User: How can a small helical binder grip a protein surface where tyrosine rings, which favor close nonpolar contact, lie among acidic side chains that need water or polar partners? The target is a VOC domain-containing protein.

Target sequence: MSPAMDTLGARERRIDYIEFASADLEASRAFFAQVFGWQFQAYGPDYLAFNDGRLDGGFYRAAAAPPADTGPLVVLYADDLAPVLEQFAAAGGQIVKPVFGFPGGSRFHFREPGGTTLAVWSERSV

Starting binder, 85 residues: DLVDRLERLSDEDKREFARAFLRAVADLPLRGLREVFAEAAERVIEEGPEAFREDLRAMALFVEHRGRRFFSEEDLRELESILRR

A model of the two together, with the target as the first chain:
Amino acid sequence: MSPAMDTLGARERRIDYIEFASADLEASRAFFAQVFGWQFQAYGPDYLAFNDGRLDGGFYRAAAAPPADTGPLVVLYADDLAPVLEQFAAAGGQIVKPVFGFPGGSRFHFREPGGTTLAVWSERSV
Amino acid sequence: DLVDRLERLSDEDKREFARAFLRAVADLPLRGLREVFAEAAERVIEEGPEAFREDLRAMALFVEHRGRRFFSEEDLRELESILRR
Repeated sequence: MSPAMDTLGARERRIDYIEFASADLEASRAFFAQVFGWQFQAYGPDYLAFNDGRLDGGFYRAAAAPPADTGPLVVLYADDLAPVLEQFAAAGGQIVKPVFGFPGGSRFHFREPGGTTLAVWSERSV
Repeated sequence: DLVDRLERLSDEDKREFARAFLRAVADLPLRGLREVFAEAAERVIEEGPEAFREDLRAMALFVEHRGRRFFSEEDLRELESILRR
């Protein structure tokens, strides 16, 4: 990523904020902080703001996250899925689709402790 | 800093801050932010700032950290003006 490209009109007409429902805010916070290094700021007991190094977002307390496949799939990137998977079990993540290959690389899908389903992909093949 | 100013306000001014905050979040397009913060502000207004001190603090902290991103200049000025009383 070029710093100049990233700073010149980076927000204009792009995704600028993402919000997730979570049934367990602290578990969501701990998971994403531990596995992906996201940074968090609490605003009371019912809202967590986050930043992943590129994008601001939030988690809000809800009785349940929306069912899988009812909205967009957020897909994270990693250079290598193996270290991510090693951290995963200890942090409370649930694998819902194990690692599989495709022409562009590899991916797995998971449910985080607050209930949202996401994926991680890599350009590395299995 | 804004949290410290909030703590020094009278109970009436703390409720006024919560009312202004409720107006500021009412038109936010983000359901989570709007609903969570509206409910927090309503608790302060209805049941008192001391009973919901942490909710009130969270509102002031949000104004300090994220106010310029989410609130109109007019709403932000009103919120900050109350905190300077």

Model: It has to cover the rings without stranding the charges. The site spans strands and loops, with the target's Tyr17, Tyr43 and Tyr47 among Asp16, Glu19, Asp46 and Asp56. The binder approaches mainly through its third and fourth helices. All structures and binding effects here are computed, not measured, and may be mistaken.

User: Each trial mutates the working design, meaning the best binder so far. Does Asp55Tyr hurt or help binding?

Model: It helps, the predictions say. Asp55, on the fourth helix, only grazes the target's Pro45, whereas tyrosine rests against it. The binder's Glu54 also reaches Pro45, and its Val36 meets the target's Tyr47. An aromatic face probably suits proline's nonpolar ring better than a carboxylate does. Tyr55 joins the working design.

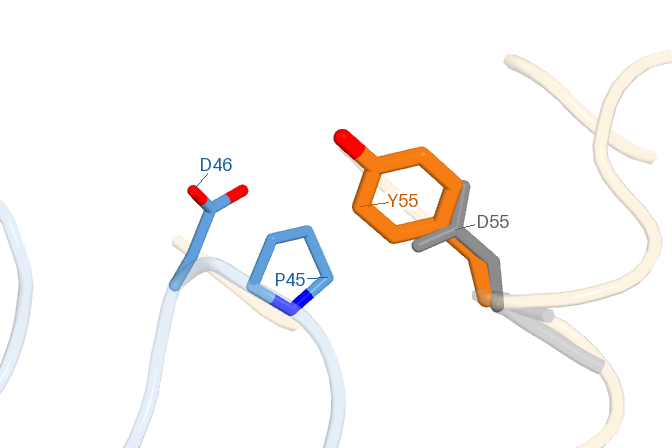
Asp55Tyr beside the target's Pro45 and Asp46, with the old side chain gray, the new one orange and target residues blue. The close-ups each come from a single predicted structure, whose polar contacts are dashed; a bond that most other predictions lack is treated as absent in the text.

User: Does Ala58Lys push affinity up or down?

Model: Far down, as modelled. Ala58, on the fourth helix, lies against the target's Tyr43. With lysine, no reliable bound arrangement emerges, so its contacts are unknown. A long, charged side chain may not fit there. Alanine stays.

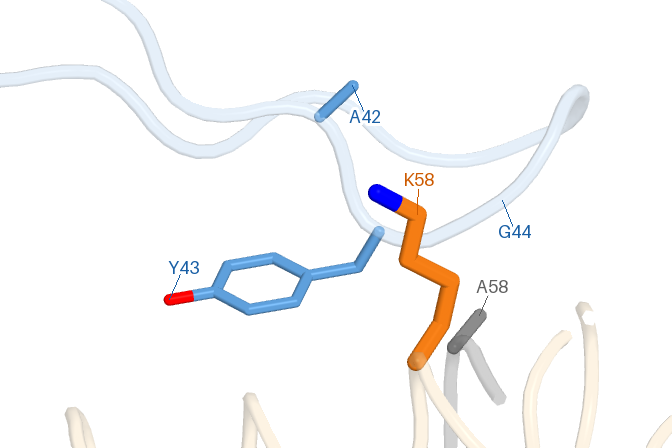
Ala58Lys with the target's Ala42, Tyr43 and Gly44.

User: Would the binder bind better or worse after Arg69His?

Model: Worse, by prediction. Arg69, on the fourth helix, forms salt bridges with the target's Asp16 and Asp56 and hydrogen-bonds to the Asp16 backbone, despite the nearby positive charge of the target's Arg11. Histidine, shorter and mostly neutral, holds no lasting contact. The binder's Val36 picks up the target's Tyr60, but arginine is kept.

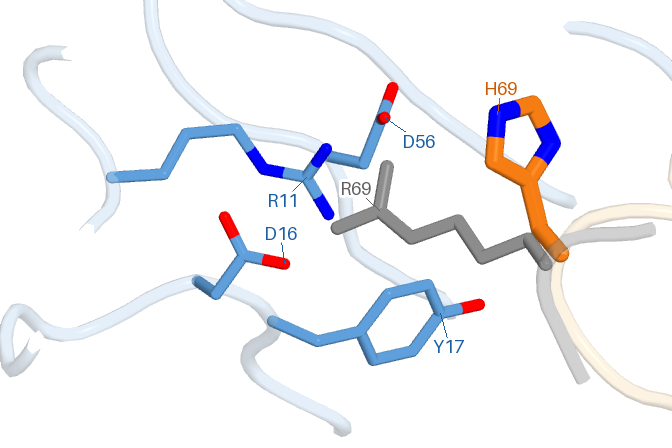
Arg69His near the target's Arg11, Asp16, Tyr17 and Asp56.

User: Say whether Arg69Asn hurts or helps.

Model: It is predicted to hurt. Asparagine can donate hydrogen bonds, but apparently lacks the reach and charge to engage the target's aspartates. Arginine's contacts vanish, and the binder's Val36 loses the target's Tyr47. The mutation is dropped.

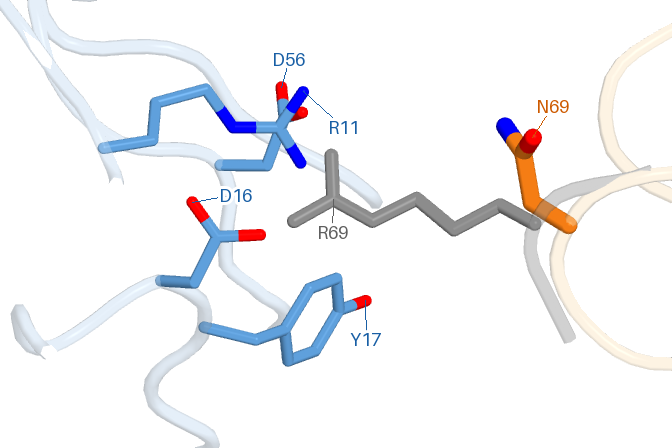
Arg69Asn near the target's Arg11, Asp16, Tyr17 and Asp56.

User: Which way does Leu61Asp move affinity?

Model: Down, in the calculation. Either side chain at this fourth-helix position touches the target's Tyr43. With aspartate, however, the binder's His65 loses its hydrogen bond to Tyr43 and its contact with both that ring and the target's Gln41. A carboxylate seems to unsettle this patch, so leucine remains.

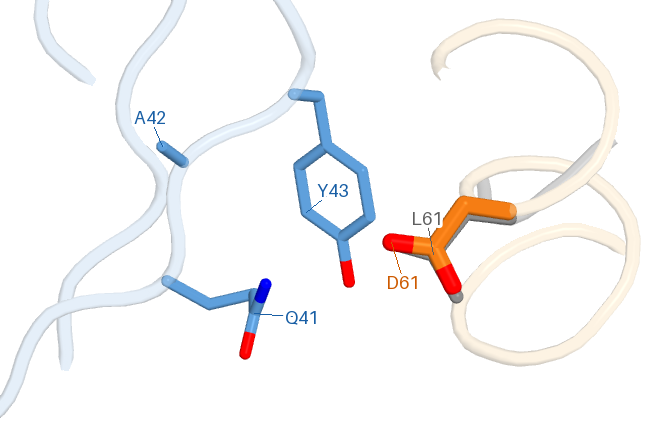
Leu61Asp beside the target's Gln41, Ala42 and Tyr43.

User: Is binding better or worse with Arg69Met?

Model: Worse, the model suggests. Methionine is long enough to lean on the target's Tyr17, but cannot replace the salt bridges to Asp16 and Asp56. Nonpolar contacts shift elsewhere too. Length without charge appears insufficient, and Arg69 stays.

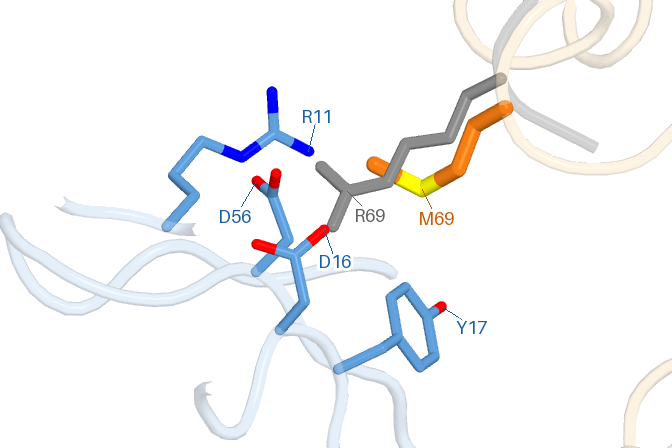
Arg69Met with the target's Arg11, Asp16, Tyr17 and Asp56.

User: Would Val36Tyr help or hurt?

Model: It is expected to hurt badly. Val36, on the third helix, nestles against the target's Asp46 and Tyr47. Tyrosine keeps these contacts, touches the target's Tyr43 and hydrogen-bonds to its backbone. The contacts alone don't explain the loss, though the bulky ring may strain the fit. Valine is retained.

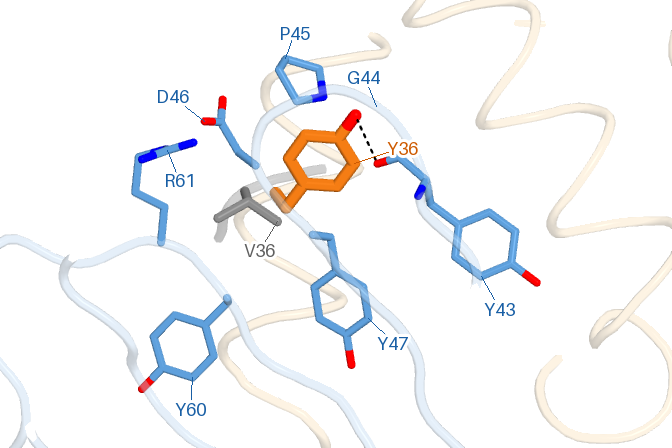
Val36Tyr among target residues including Tyr43, Asp46, Tyr47 and Tyr60.

User: I'd welcome your opinion on whether Glu74Arg raises or lowers affinity.

Model: Neither, it seems: predicted affinity is about the same. Neither side chain at this fifth-helix position engages the target persistently, which is probably why reversing the charge matters little. The working design keeps Glu74.

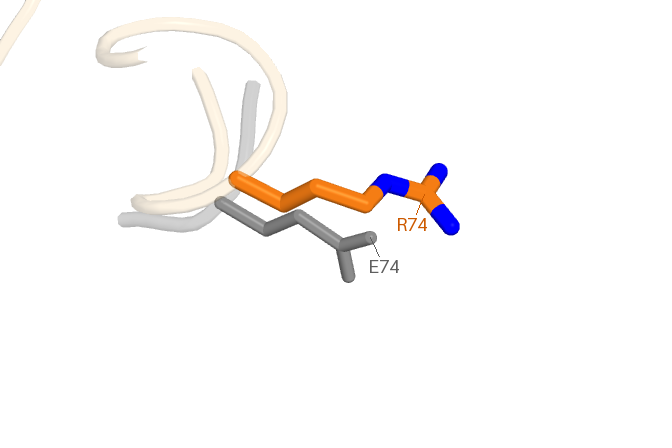
Glu74Arg, with no target residue close enough to draw.

User: Would it bind better or worse with Leu30Val, Leu33Met and Arg66Lys together?

Model: Better, according to the predictions. In the loop before the third helix, Val30 keeps leucine's contact with the target's Tyr17 and adds Glu19. On that helix, Met33 preserves the backbone hydrogen bond to the target's Glu19 and the contact with Tyr47, while also reaching Tyr17. On the fourth helix, Lys66 settles against the target's Tyr43, which arginine only skims. The binder's Phe37 also gains the target's Tyr47.

Fuller coverage of the tyrosines may explain the gain, but no single mutation can be credited. All three are carried forward.

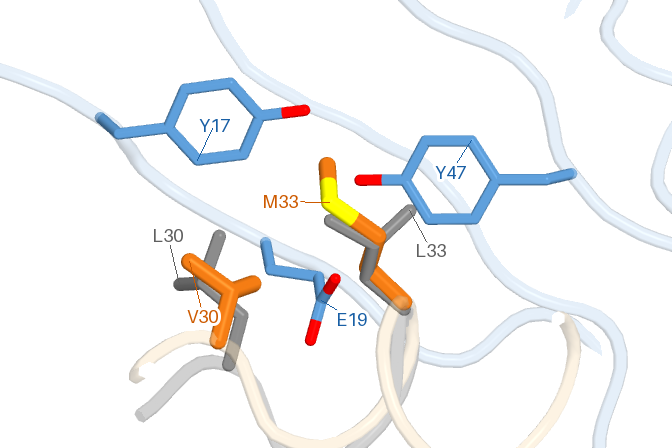
Leu33Met and Leu30Val beside the target's Tyr17, Glu19 and Tyr47.

User: In this new working design, does Arg69Asn hurt or help?

Model: It hurts here too, as computed. The salt bridges to the target's Asp16 and Asp56 and the backbone hydrogen bond disappear, with nothing in their place. The changes elsewhere apparently don't make arginine dispensable, so it stays.

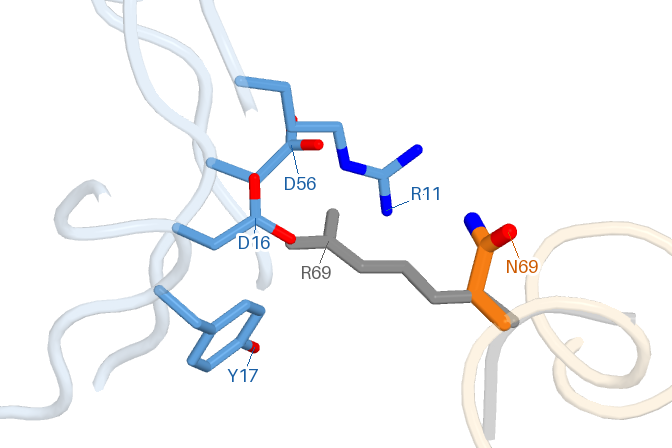
Arg69Asn in the updated binder, near the target's Arg11, Asp16, Tyr17 and Asp56.

User: Does Asp11Glu send affinity up or down?

Model: Neither direction, in the model. The binder's Asp11, on the second helix, has no stable partner on the target, and glutamate, with the same charge and slightly more length, finds none either. Aspartate remains.

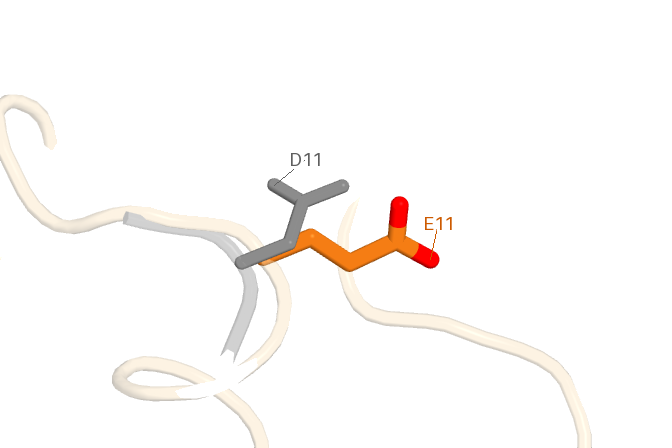
Asp11Glu, with no target residue near enough to show.

User: Should binding be better or worse after Phe62Thr?

Model: Much worse, by prediction. Phe62, on the fourth helix, presses against the target's Tyr43, while threonine hardly reaches it. Replacing a broad aromatic face with a small polar group probably leaves that ring poorly covered. Phenylalanine is kept.

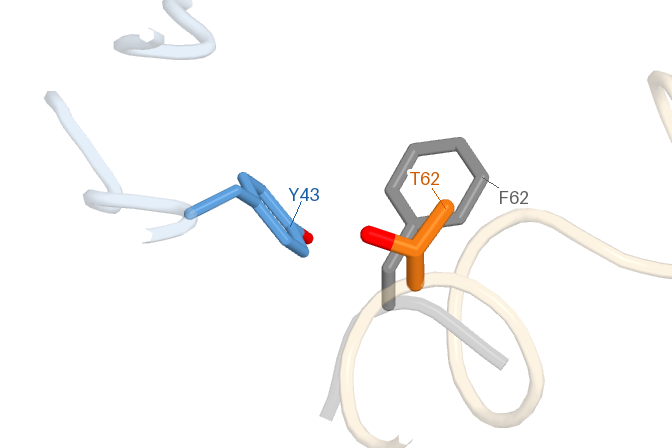
Phe62Thr beside the target's Tyr43.

User: Tell me whether Val30Asn helps or hurts.

Model: The predictions say it hurts. Valine in this binder loop sits against the target's Tyr17 and Glu19, but asparagine merely brushes them. Since leucine also contacts Tyr17, nonpolar character seems to be what holds the loop there. Val30 stays.

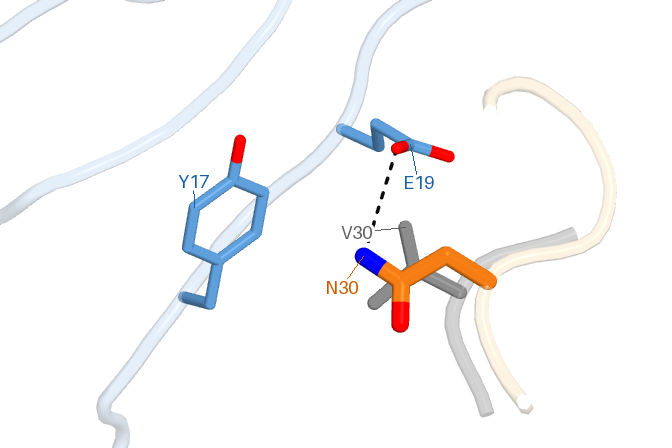
Val30Asn next to the target's Tyr17 and Glu19.

User: Does affinity go up or down with Phe37Pro?

Model: Sharply down, as modelled. Phe37 touches both Tyr43 and Tyr47 of the target, and proline holds neither. Lacking a backbone amide hydrogen, it may also distort the third helix. The binder's Tyr55 gains a hydrogen bond to the target's Asp46, but the mutation is discarded.

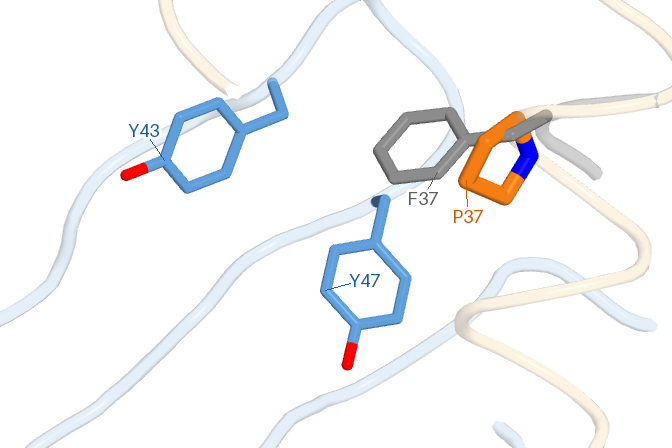
Phe37Pro with the target's Tyr43 and Tyr47.

User: Would the binder do better or worse with Ala58Gly?

Model: Better, in the prediction. Alanine's methyl group meets the target's Tyr43, whereas glycine makes only glancing contact with Tyr43 and Gly44. Meanwhile, the binder's Tyr55 gains contact with the target's Asp46. Glycine usually costs a helix some stability, but here it may let the surfaces settle together more comfortably. Gly58 enters the working design.

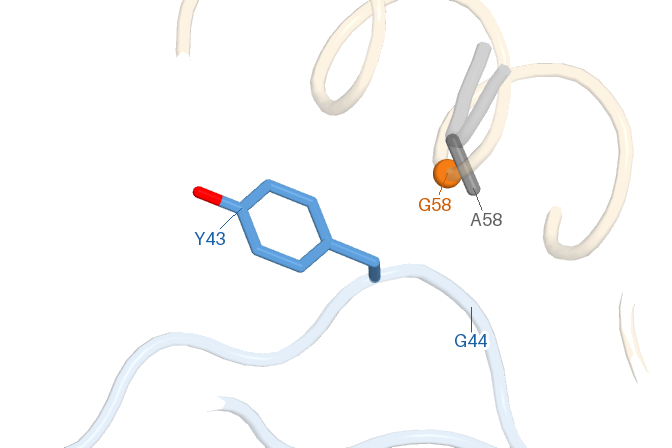
Ala58Gly beside the target's Tyr43 and Gly44.

User: Does Gly58Met hurt or help?

Model: It hurts, by the computed result. Methionine makes fuller contact with the target's Tyr43 and Gly44, but the binder's Met33, Val36 and Glu54 lose the target's Tyr17, Tyr60 and Pro45, respectively. Bulk here may prop the interface apart, which fits the lysine and alanine results too. Glycine stays.

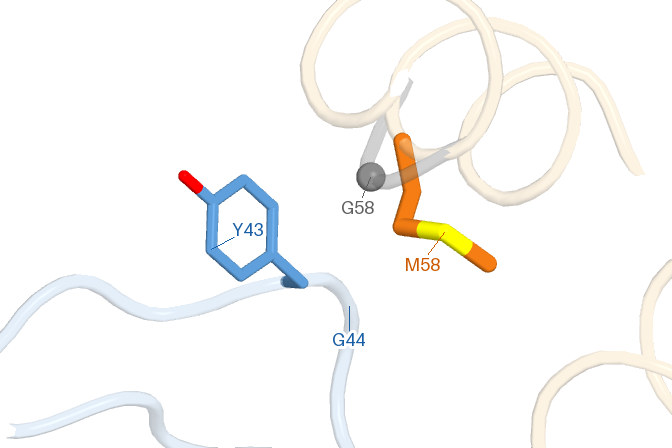
Gly58Met beside the target's Tyr43 and Gly44.

User: Which design comes out best overall?

Model: The one carrying Leu30Val, Leu33Met, Asp55Tyr, Ala58Gly and Arg66Lys. It is predicted to bind far better than the starting binder, and its interface is modelled with confidence.

Final sequence: DLVDRLERLSDEDKREFARAFLRAVADLPVRGMREVFAEAAERVIEEGPEAFREYLRGMALFVEHKGRRFFSEEDLRELESILRR

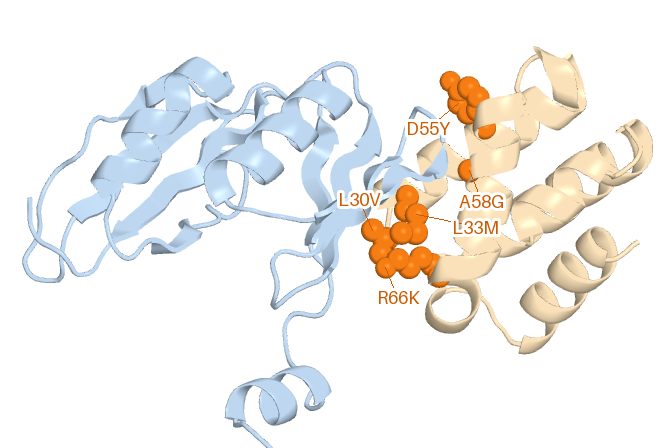
The final complex, with the target pale blue, the binder pale orange and side chains that differ from the start as orange spheres.

User: So what does this target want from a binder?

Model: The predictions favor close, largely nonpolar coverage of its tyrosines. The binder's Phe37, Leu61 and Phe62 gather around the target's Tyr43, joined by Lys66 and the hydrogen-bonding His65. The binder's Val30, Met33 and Phe70 cover the target's Tyr17, while Met33, Val36 and Phe37 meet Tyr47. The backbone at binder positions 32 and 33 hydrogen-bonds to the target's Glu19. His65, Phe70 and Gly32 are never varied, so their roles rest on modelled contacts alone.

The predictions also favor an aromatic ring at binder position 55, over the target's Pro45, and arginine at 69, whose length and charge suit the target's Asp16 and Asp56. Space appears limited at binder positions 36 and 58, where valine and glycine do best among the residues tried.

They argue against bulk at those tight spots, small polar or acidic replacements at binder positions 30, 61 and 62, proline at 37, and giving up the positive charge at 69. Extra contact at one position is favored only when the rest of the interface still fits.